# Reading an antibody interface with a KTSC domain protein

The target is a KTSC domain-containing protein from Mesorhizobium: MPSTSIRKTEYDPDRRILSVWFVATGKRYEFEGVPPETFAAFRAAFAKGRYFNDHIRNNFRYHLVASDSDPG

The starting antibody Fv, with heavy (H:) and light (L:) chains each numbered sequentially: VH: QVQLVQSGAEVKKPGASVKVSCKASGYTFTDYYMHWVRQAPGQGLEWMGWINPNTGRTNYAQKVQGRVTMTADTSTSTAYMDLRSLRSDDTAVYYCARDRFEDGMDVWGQGTTVTVSS VL: DIVMTQTPLSLSVTPGQPASISCKSSQSEEDLKVSSTLYWYLQKPGQPPQLLIYEVSDRASGVPDRFSGSGSGTDFTLKISRVEAEDVGIYYCMQGVPVIYTFGQGTKVEIK

Modelled complex:
Amino acid sequence: MPSTSIRKTEYDPDRRILSVWFVATGKRYEFEGVPPETFAAFRAAFAKGRYFNDHIRNNFRYHLVASDSDPG
Amino acid sequence: QVQLVQSGAEVKKPGASVKVSCKASGYTFTDYYMHWVRQAPGQGLEWMGWINPNTGRTNYAQKVQGRVTMTADTSTSTAYMDLRSLRSDDTAVYYCARDRFEDGMDVWGQGTTVTVSS
Amino acid sequence: DIVMTQTPLSLSVTPGQPASISCKSSQSEEDLKVSSTLYWYLQKPGQPPQLLIYEVSDRASGVPDRFSGSGSGTDFTLKISRVEAEDVGIYYCMQGVPVIYTFGQGTKVEIK
Repeated sequence: MPSTSIRKTEYDPDRRILSVWFVATGKRYEFEGVPPETFAAFRAAFAKGRYFNDHIRNNFRYHLVASDSDPG
Repeated sequence: QVQLVQSGAEVKKPGASVKVSCKASGYTFTDYYMHWVRQAPGQGLEWMGWINPNTGRTNYAQKVQGRVTMTADTSTSTAYMDLRSLRSDDTAVYYCARDRFEDGMDVWGQGTTVTVSS
Repeated sequence: DIVMTQTPLSLSVTPGQPASISCKSSQSEEDLKVSSTLYWYLQKPGQPPQLLIYEVSDRASGVPDRFSGSGSGTDFTLKISRVEAEDVGIYYCMQGVPVIYTFGQGTKVEIK
């Protein structure tokens, strides 16, 4: 069933950049200025799509990343 | 199949209130924002606000701030838009639309006509 | 407040000919100091709106490649390379910024 499902996340703690890959579009977004504790809570969340909508989506500047391979 | 099915047409007098429902099916209701958008006869689309059904958090367009309440019932997967103190210029078709962050309002309800006449 | 201005407000197009719709925002991402994005919607006669373009230039699922979006800053354009009868309707741009969404006034596209 489609949702705001998240396929993958990566976090760079030195730059405080959170990458999120979305299932439906395959697109990767980089969210800027994300504190390490926010990423830790996000990673620990049972429903990651809900956490994203509740705590990430409207709280951080972001940009769409040009095409990127995920070696998965 | 993802669907949004709205309640039926309403006829109201000025000063009354209207509550339009939007029943979601085919997806996890709490994973998407829900928007409300209206369209007066012969006019363009006007965004009214959104709700996050998981938290109940809302944000409303300035023009309707103070007169609108958007709610969600997660047990029935139904969003509601309650517009109070109706005026004749609230006559419009009211749409619900689910929001997917990555590509916006991807699924729309069929629309609910609300007519406000004295 | 953000105002989205579309031009023209109406187009009459011979089938098979191109069409171009302009959308201008009163405030850029730089002016707003927040991220923003640009969408296009089509409302065919008697139907609800449908998503056509997101992220300025990306086509929604099922949208033919004769539709293309472009632009940056405050100036955005939707092009239809060859208008077909099924493209009749009203086209709306919409700017999304965190928490707020604003539609343009719409551009009616008709077959001549």

Every structure and effect here is computed by a prediction model, with nothing measured in a lab.

## Mutant 1

If the starting design, our first reference, acquires H:p.Tyr33Asp, H:p.Asn54Phe and H:p.Phe101Tyr, which way does binding move?

Prediction: Sharply downward, with no reliable placement on the target. In the reference, H:Phe101 nestles among target Phe22, Tyr29, Phe31, Phe52, Arg57 and Tyr62, a largely aromatic pocket where an added hydroxyl may fit poorly. The other swaps replace hydrogen-bonding side chains, so the blame cannot be assigned.

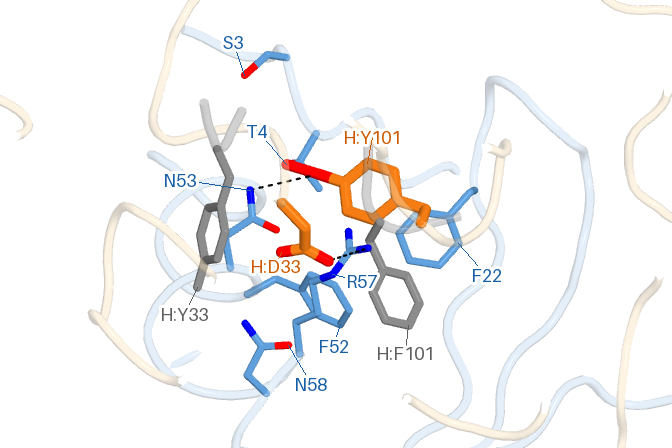
H:p.Phe101Tyr and H:p.Tyr33Asp near target Phe22, Phe52 and Arg57, with old side chains gray, new ones orange and target residues blue. Throughout, dashed lines are the polar contacts of just the one model drawn; the text follows the consensus of the predictions, so the two can differ.

## Mutant 2

Do H:p.Asp31Ser, H:p.Asn54Tyr and L:p.Tyr101Phe weaken or strengthen the association?

Prediction: They weaken it greatly, leaving the binding mode uncertain. In the reference, H:Asp31 forms a salt bridge with target Arg50, while H:Asn54 and L:Tyr101 hydrogen-bond to target Asp54 and Arg57, respectively. Disturbing partners of three charged residues at once probably costs too much.

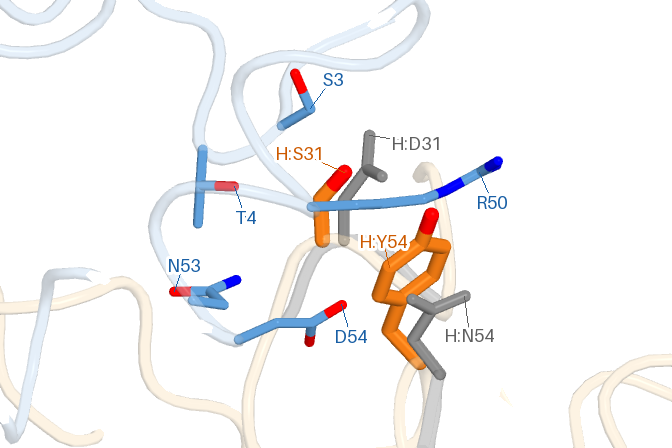
H:p.Asp31Ser and H:p.Asn54Tyr, overlaid on the reference pose near target Arg50 and Asp54.

## Mutant 3

Would skipping the combination of H:p.Gly26Asn, H:p.Tyr33Gln and H:p.Asn52Tyr mean missing a better binder?

Prediction: No, binding declines steeply and no dependable complex emerges. H:Tyr33 lies against target Asn53 and Arg57 and hydrogen-bonds to target Asn58 and the Asn53 backbone. Glutamine lacks its broad ring, and tyrosine may be too long to replace the bond from H:Asn52 to target Asp54. H:Gly26 has no lasting contact.

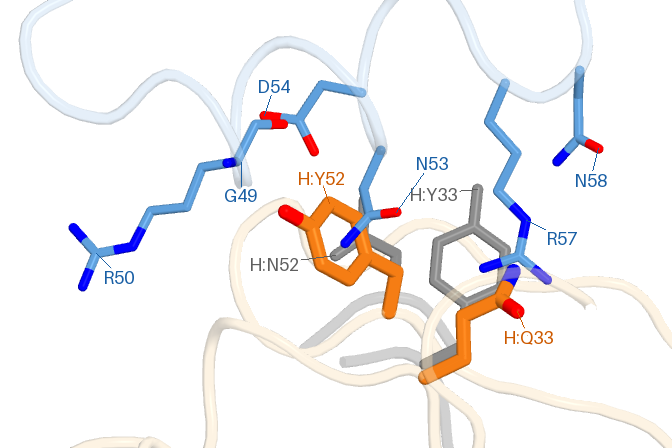
H:p.Tyr33Gln and H:p.Asn52Tyr, overlaid on the reference pose near target Asn53, Asp54 and Asn58.

## Mutant 4

Suppose the reference takes on H:p.Tyr27Met, H:p.Asp99Trp and H:p.Arg100Ile. Where does binding go?

Prediction: Far downward, with no trustworthy pose. H:Asp99 pairs with the positive charge of target Arg57, which a bulky, neutral tryptophan cannot do. That seems the likeliest cause, since H:Arg100 only rests against target Ala24 and H:Tyr27 makes no consistent contact.

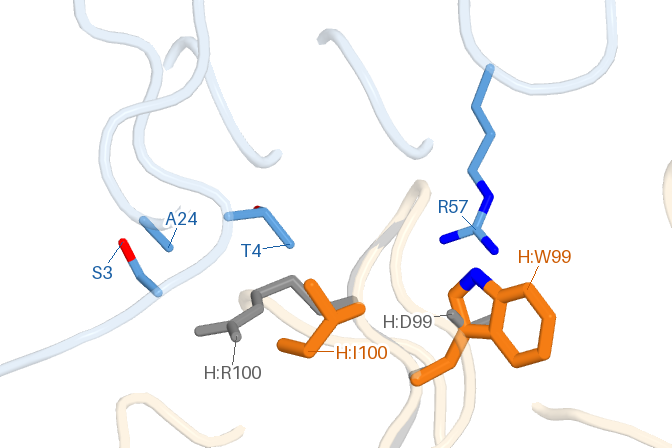
H:p.Arg100Ile and H:p.Asp99Trp, overlaid on the reference pose near target Ala24 and Arg57.

## Mutant 5

Does H:p.Asp103Tyr weaken or strengthen the association?

Prediction: It strengthens it, and this mutant becomes the reference. The aspartate in CDR-H3 only grazes target Thr25, whereas tyrosine lies against both Ala24 and Thr25. These small loop residues carry methyl groups, which plausibly suit an aromatic face better than a carboxylate.

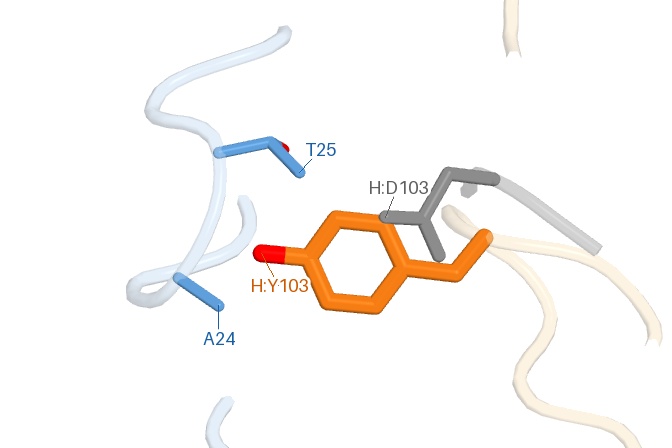
H:p.Asp103Tyr beside target Ala24 and Thr25.

## Mutant 6

Would leaving out the mutant with H:p.Tyr32Thr, H:p.Thr55His and H:p.Asp99Gln cost us a better binder?

Prediction: No, it binds far worse and cannot be placed reliably. Glutamine is polar but lacks the charge that H:Asp99 offers target Arg57. The contacts of H:Tyr32 with target Ser3 and of H:Thr55 with target Asp54 are also at stake, so charge may be only part of the explanation.

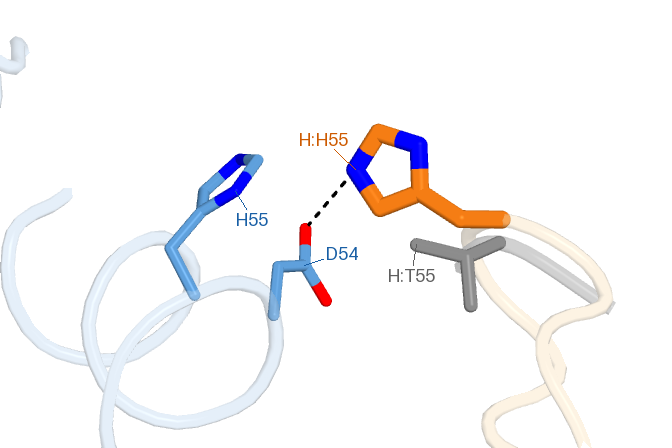
H:p.Thr55His beside target Asp54 and His55.

## Mutant 7

With H:p.Thr30Arg, H:p.Asp31Phe and H:p.Trp50Leu added, which way does binding move?

Prediction: Downward, most likely. Target Arg50 loses a hydrogen bond from H:Thr30 and a salt bridge from H:Asp31, and now faces the like charge of H:Arg30. H:Phe31 leans on target Pro2 and Arg50, apparently without compensating. The faint contact of H:Trp50 with target Asn58 also goes, as does that of H:Phe101 with target Phe31, although H:Glu102 gains contacts.

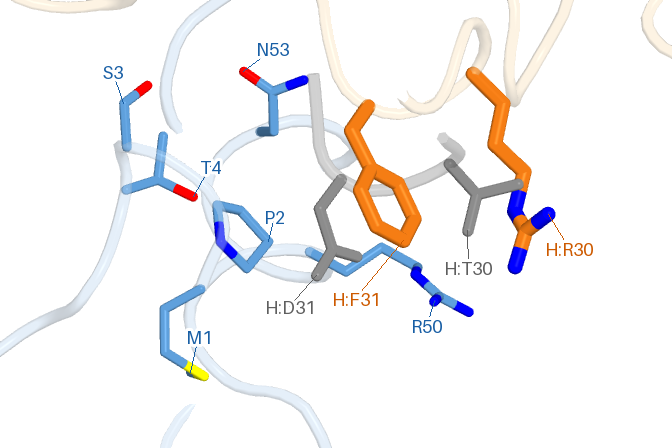
H:p.Asp31Phe and H:p.Thr30Arg near target Pro2, Arg50 and Asn53.

## Mutant 8

Is the association weaker or stronger with H:p.Tyr33Ile, H:p.Phe101Thr and L:p.Lys33Ser?

Prediction: Much weaker, with no convincing pose. Two rings that touch target Arg57 give way to smaller, branched side chains, and threonine probably underfills the aromatic pocket. L:Lys33 bonds to target Arg61 through its own backbone, which serine could in principle also do.

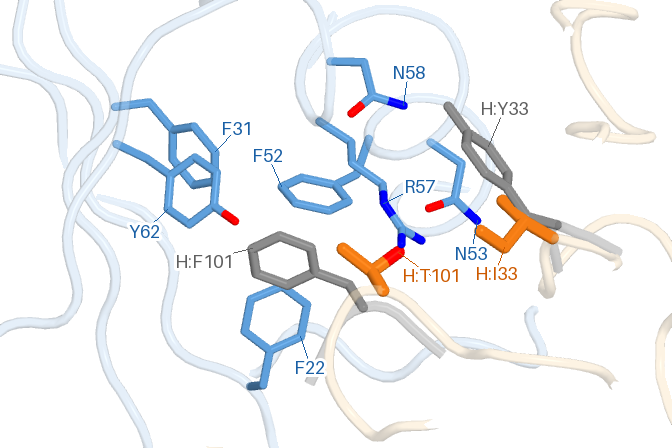
H:p.Phe101Thr and H:p.Tyr33Ile, overlaid on the reference pose near target Phe22, Phe52 and Arg57.

## Mutant 9

If the panel omits the mutant carrying H:p.Tyr32Phe, H:p.Glu102Arg and L:p.Lys33Asn, is a better binder missed?

Prediction: No, binding falls heavily and the complex is poorly defined. H:Glu102 sits against target Phe22 and Thr25, near Lys27, where a longer, positive side chain may be crowded or repelled. H:Tyr32, which hydrogen-bonds to the backbone of target Ser3, also loses its hydroxyl.

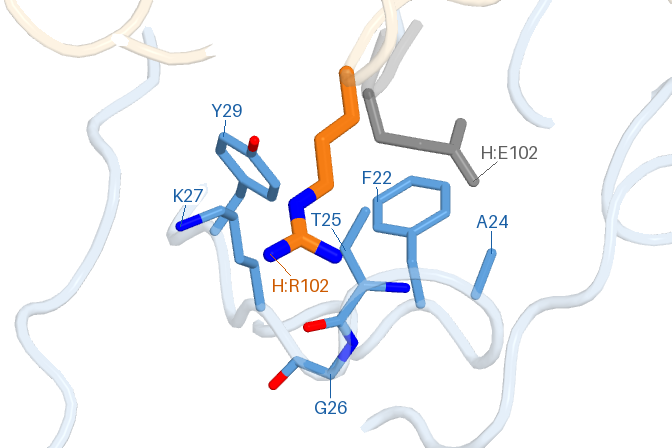
H:p.Glu102Arg, overlaid on the reference pose near target Phe22, Thr25 and Lys27.

## Mutant 10

Imagine the reference with H:p.Tyr33Val, H:p.Phe101Leu and H:p.Tyr103Phe. Which direction does binding take?

Prediction: Steeply downward, without a credible pose. All three replacements are hydrophobic, so greasiness alone seems insufficient. Valine cannot make the side-chain hydrogen bonds of H:Tyr33, and leucine lacks the flat face that H:Phe101 presents to the pocket. The effect of removing the H:Tyr103 hydroxyl cannot be separated out.

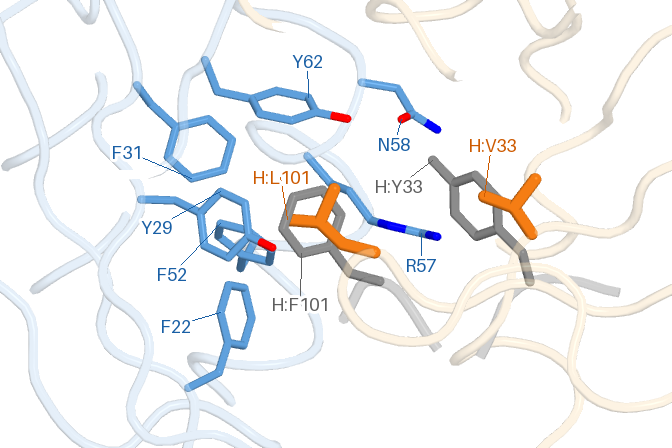
H:p.Phe101Leu and H:p.Tyr33Val near target Tyr29, Phe52 and Arg57.

## Mutant 11

Do H:p.Asp31Asn, L:p.Ser35Arg and L:p.Asp58Ile loosen or tighten the association?

Prediction: They loosen it. Two salt bridges disappear: H:Asn31 offers target Arg50 only a hydrogen bond, and L:Ile58 merely rests against target Lys27 and Thr25. L:Arg35 stretches along target Tyr62, His63 and Leu64 but gives up serine's bond to the Tyr62 backbone. The added packing apparently does not repay these polar losses.

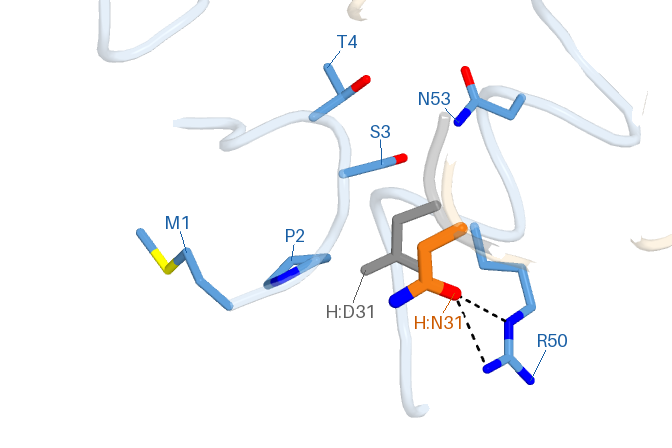
H:p.Asp31Asn near target Ser3, Arg50 and Asn53.

## Mutant 12

Would dropping L:p.Tyr54Glu from the panel mean missing a better binder?

Prediction: No, this single swap weakens binding drastically and leaves no reliable pose. L:Tyr54 is a framework residue touching target Thr25. That modest contact hardly explains so large an effect, though the ring may also support neighboring binder loops.

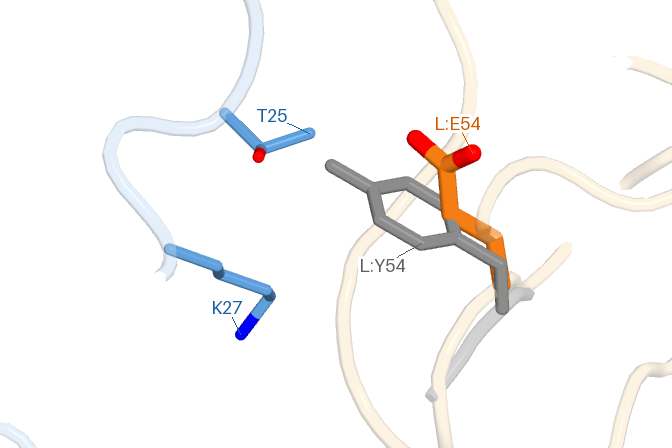
L:p.Tyr54Glu, overlaid on the reference pose near target Thr25 and Lys27.

## Mutant 13

If the reference acquires H:p.Asp106Tyr, L:p.Asp58Glu and L:p.Gly96Lys, which way does binding move?

Prediction: Upward, and all three swaps enter the reference. The longer L:Glu58 keeps the salt bridge to target Lys27 and adds packing against it. L:Lys96 brushes target Tyr62, and L:Glu55 gains contact with target Leu64. Neither H:Asp106 nor H:Tyr106 consistently touches the target. Several small adjustments may add up, but no one swap can take the credit.

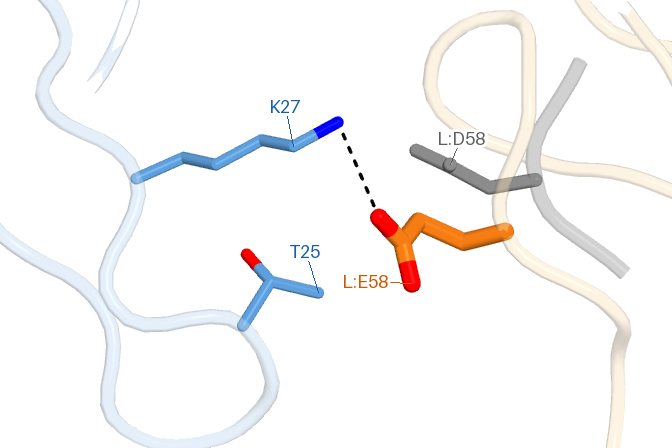
L:p.Asp58Glu beside target Thr25 and Lys27.

## Mutant 14

Does combining H:p.Asp99Arg, L:p.Lys96Trp and L:p.Val99Tyr weaken or strengthen the association?

Prediction: It weakens it severely, leaving the docking uncertain. The acidic partner of target Arg57 turns positive, probably replacing attraction with repulsion. Two large rings also enter CDR-L3, where they may crowd target Tyr62 and Asn58.

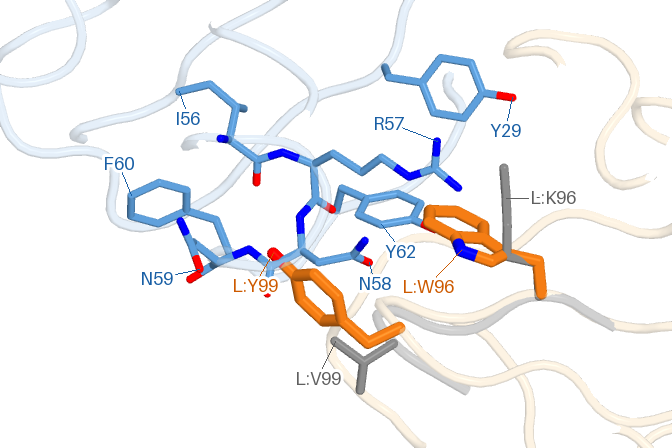
L:p.Val99Tyr and L:p.Lys96Trp, overlaid on the reference pose near target Arg57, Asn58 and Tyr62.

## Mutant 15

Would passing over the mutant with H:p.Tyr33Trp, H:p.Thr55Arg and H:p.Arg57Asn forfeit a better binder?

Prediction: No, it binds about the same, so the reference stays. H:Trp33 loses tyrosine's hydrogen bonds but still lies against target Arg57. H:Arg55 adds a bond to the backbone of target Asp54, while the bond from H:Arg57 to target Asn59 is lost. Gains may offset losses, or the ring of H:Tyr33 may matter more than its hydroxyl.

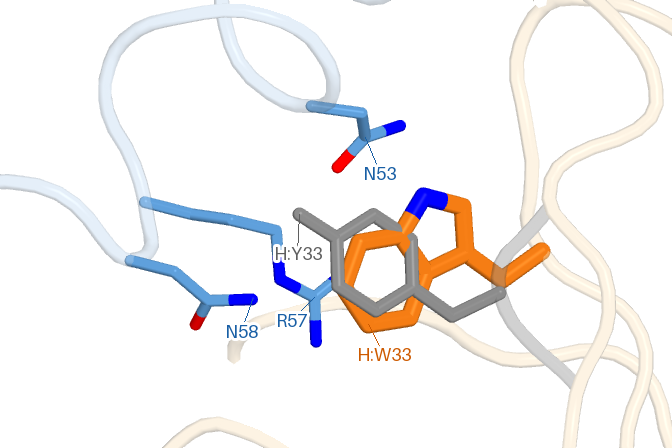
H:p.Tyr33Trp beside target Asn53, Arg57 and Asn58.

## Mutant 16

Suppose L:p.Val97Ile, L:p.Pro98Asp and L:p.Val99Thr are introduced. Where does binding go?

Prediction: Probably nowhere, and the swaps are not kept. L:Thr99 resembles valine in shape and preserves the contact with target Asn58, while L:Ile97 stays off the target. The packing of L:Pro98 against target Tyr62 disappears, but L:Lys96 gains a hydrogen bond to that tyrosine, perhaps an even trade.

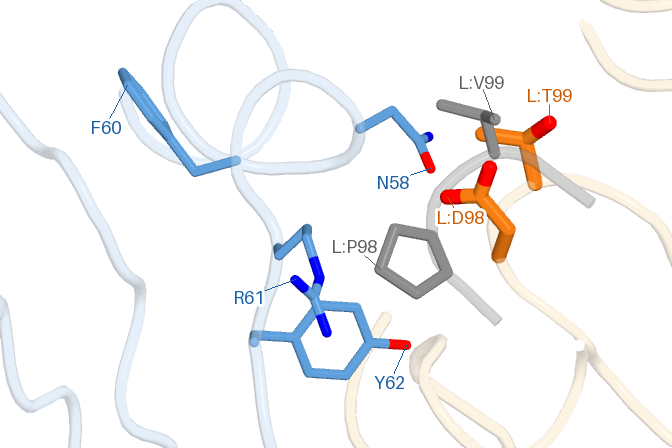
L:p.Val99Thr and L:p.Pro98Asp near target Asn58 and Tyr62.

## Mutant 17

Do H:p.Arg100Leu, L:p.Glu58Asp and L:p.Pro98Gly weaken or strengthen the association?

Prediction: They strengthen it, giving a new reference. The direct contacts do not explain why: H:Leu100 drops arginine's bond to the backbone of target Ser3, L:Gly98 leaves target Tyr62, and L:Asp58 holds target Lys27 as glutamate does. The benefit may be indirect, since L:Tyr54 now meets target Lys27 and L:Lys96 hydrogen-bonds to target Tyr62.

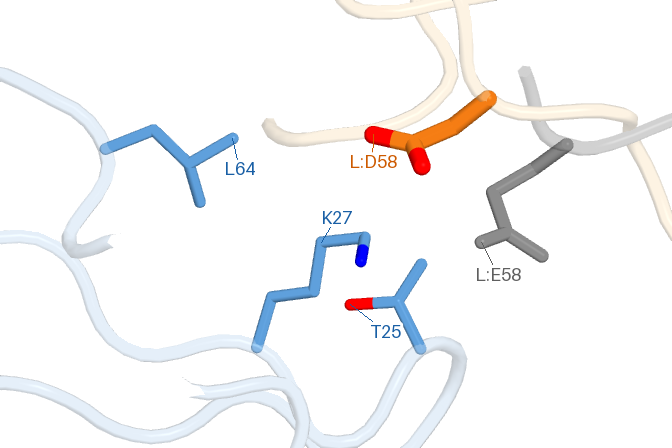
L:p.Glu58Asp near target Thr25, Lys27 and Leu64.

## What this target wants

Mutant 17 is the best overall, predicted to bind far better than the start: VH: QVQLVQSGAEVKKPGASVKVSCKASGYTFTDYYMHWVRQAPGQGLEWMGWINPNTGRTNYAQKVQGRVTMTADTSTSTAYMDLRSLRSDDTAVYYCARDLFEYGMYVWGQGTTVTVSS VL: DIVMTQTPLSLSVTPGQPASISCKSSQSEEDLKVSSTLYWYLQKPGQPPQLLIYEVSDRASGVPDRFSGSGSGTDFTLKISRVEAEDVGIYYCMQKVGVIYTFGQGTKVEIK

It carries H:p.Arg100Leu, H:p.Asp103Tyr, H:p.Asp106Tyr, L:p.Gly96Lys and L:p.Pro98Gly, with L:Asp58 back to its starting identity.

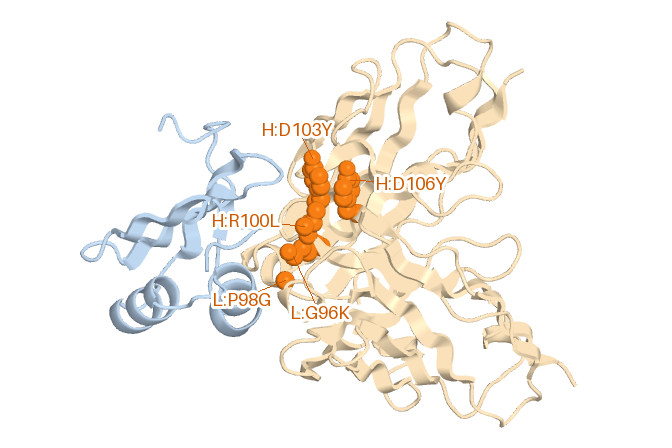
The final complex, with the target pale blue, the binder pale orange and side chains that differ from the start as orange spheres.

The predictions favor an aromatic center: H:Phe101 in the target's ring-lined pocket, and H:Tyr33, or perhaps tryptophan, against target Arg57. Beside target Thr25, single swaps support H:Tyr103 and L:Tyr54 over acidic alternatives. The other preferences are inferred from contacts and combined swaps.

Around that center, they favor acids facing the target's positive charges: H:Asp31 for Arg50, H:Asp99 for Arg57, and L:Asp58 or glutamate for Lys27. Small polar side chains complete the rim, with H:Asn52 and H:Asn54 bonding to target Asp54 and L:Ser35 to the backbone of target Tyr62.

They disfavor shrinking the central rings, neutralizing those acids, trading polar bonds for bulk, or putting arginine in place of H:Thr30, H:Asp99 or H:Glu102.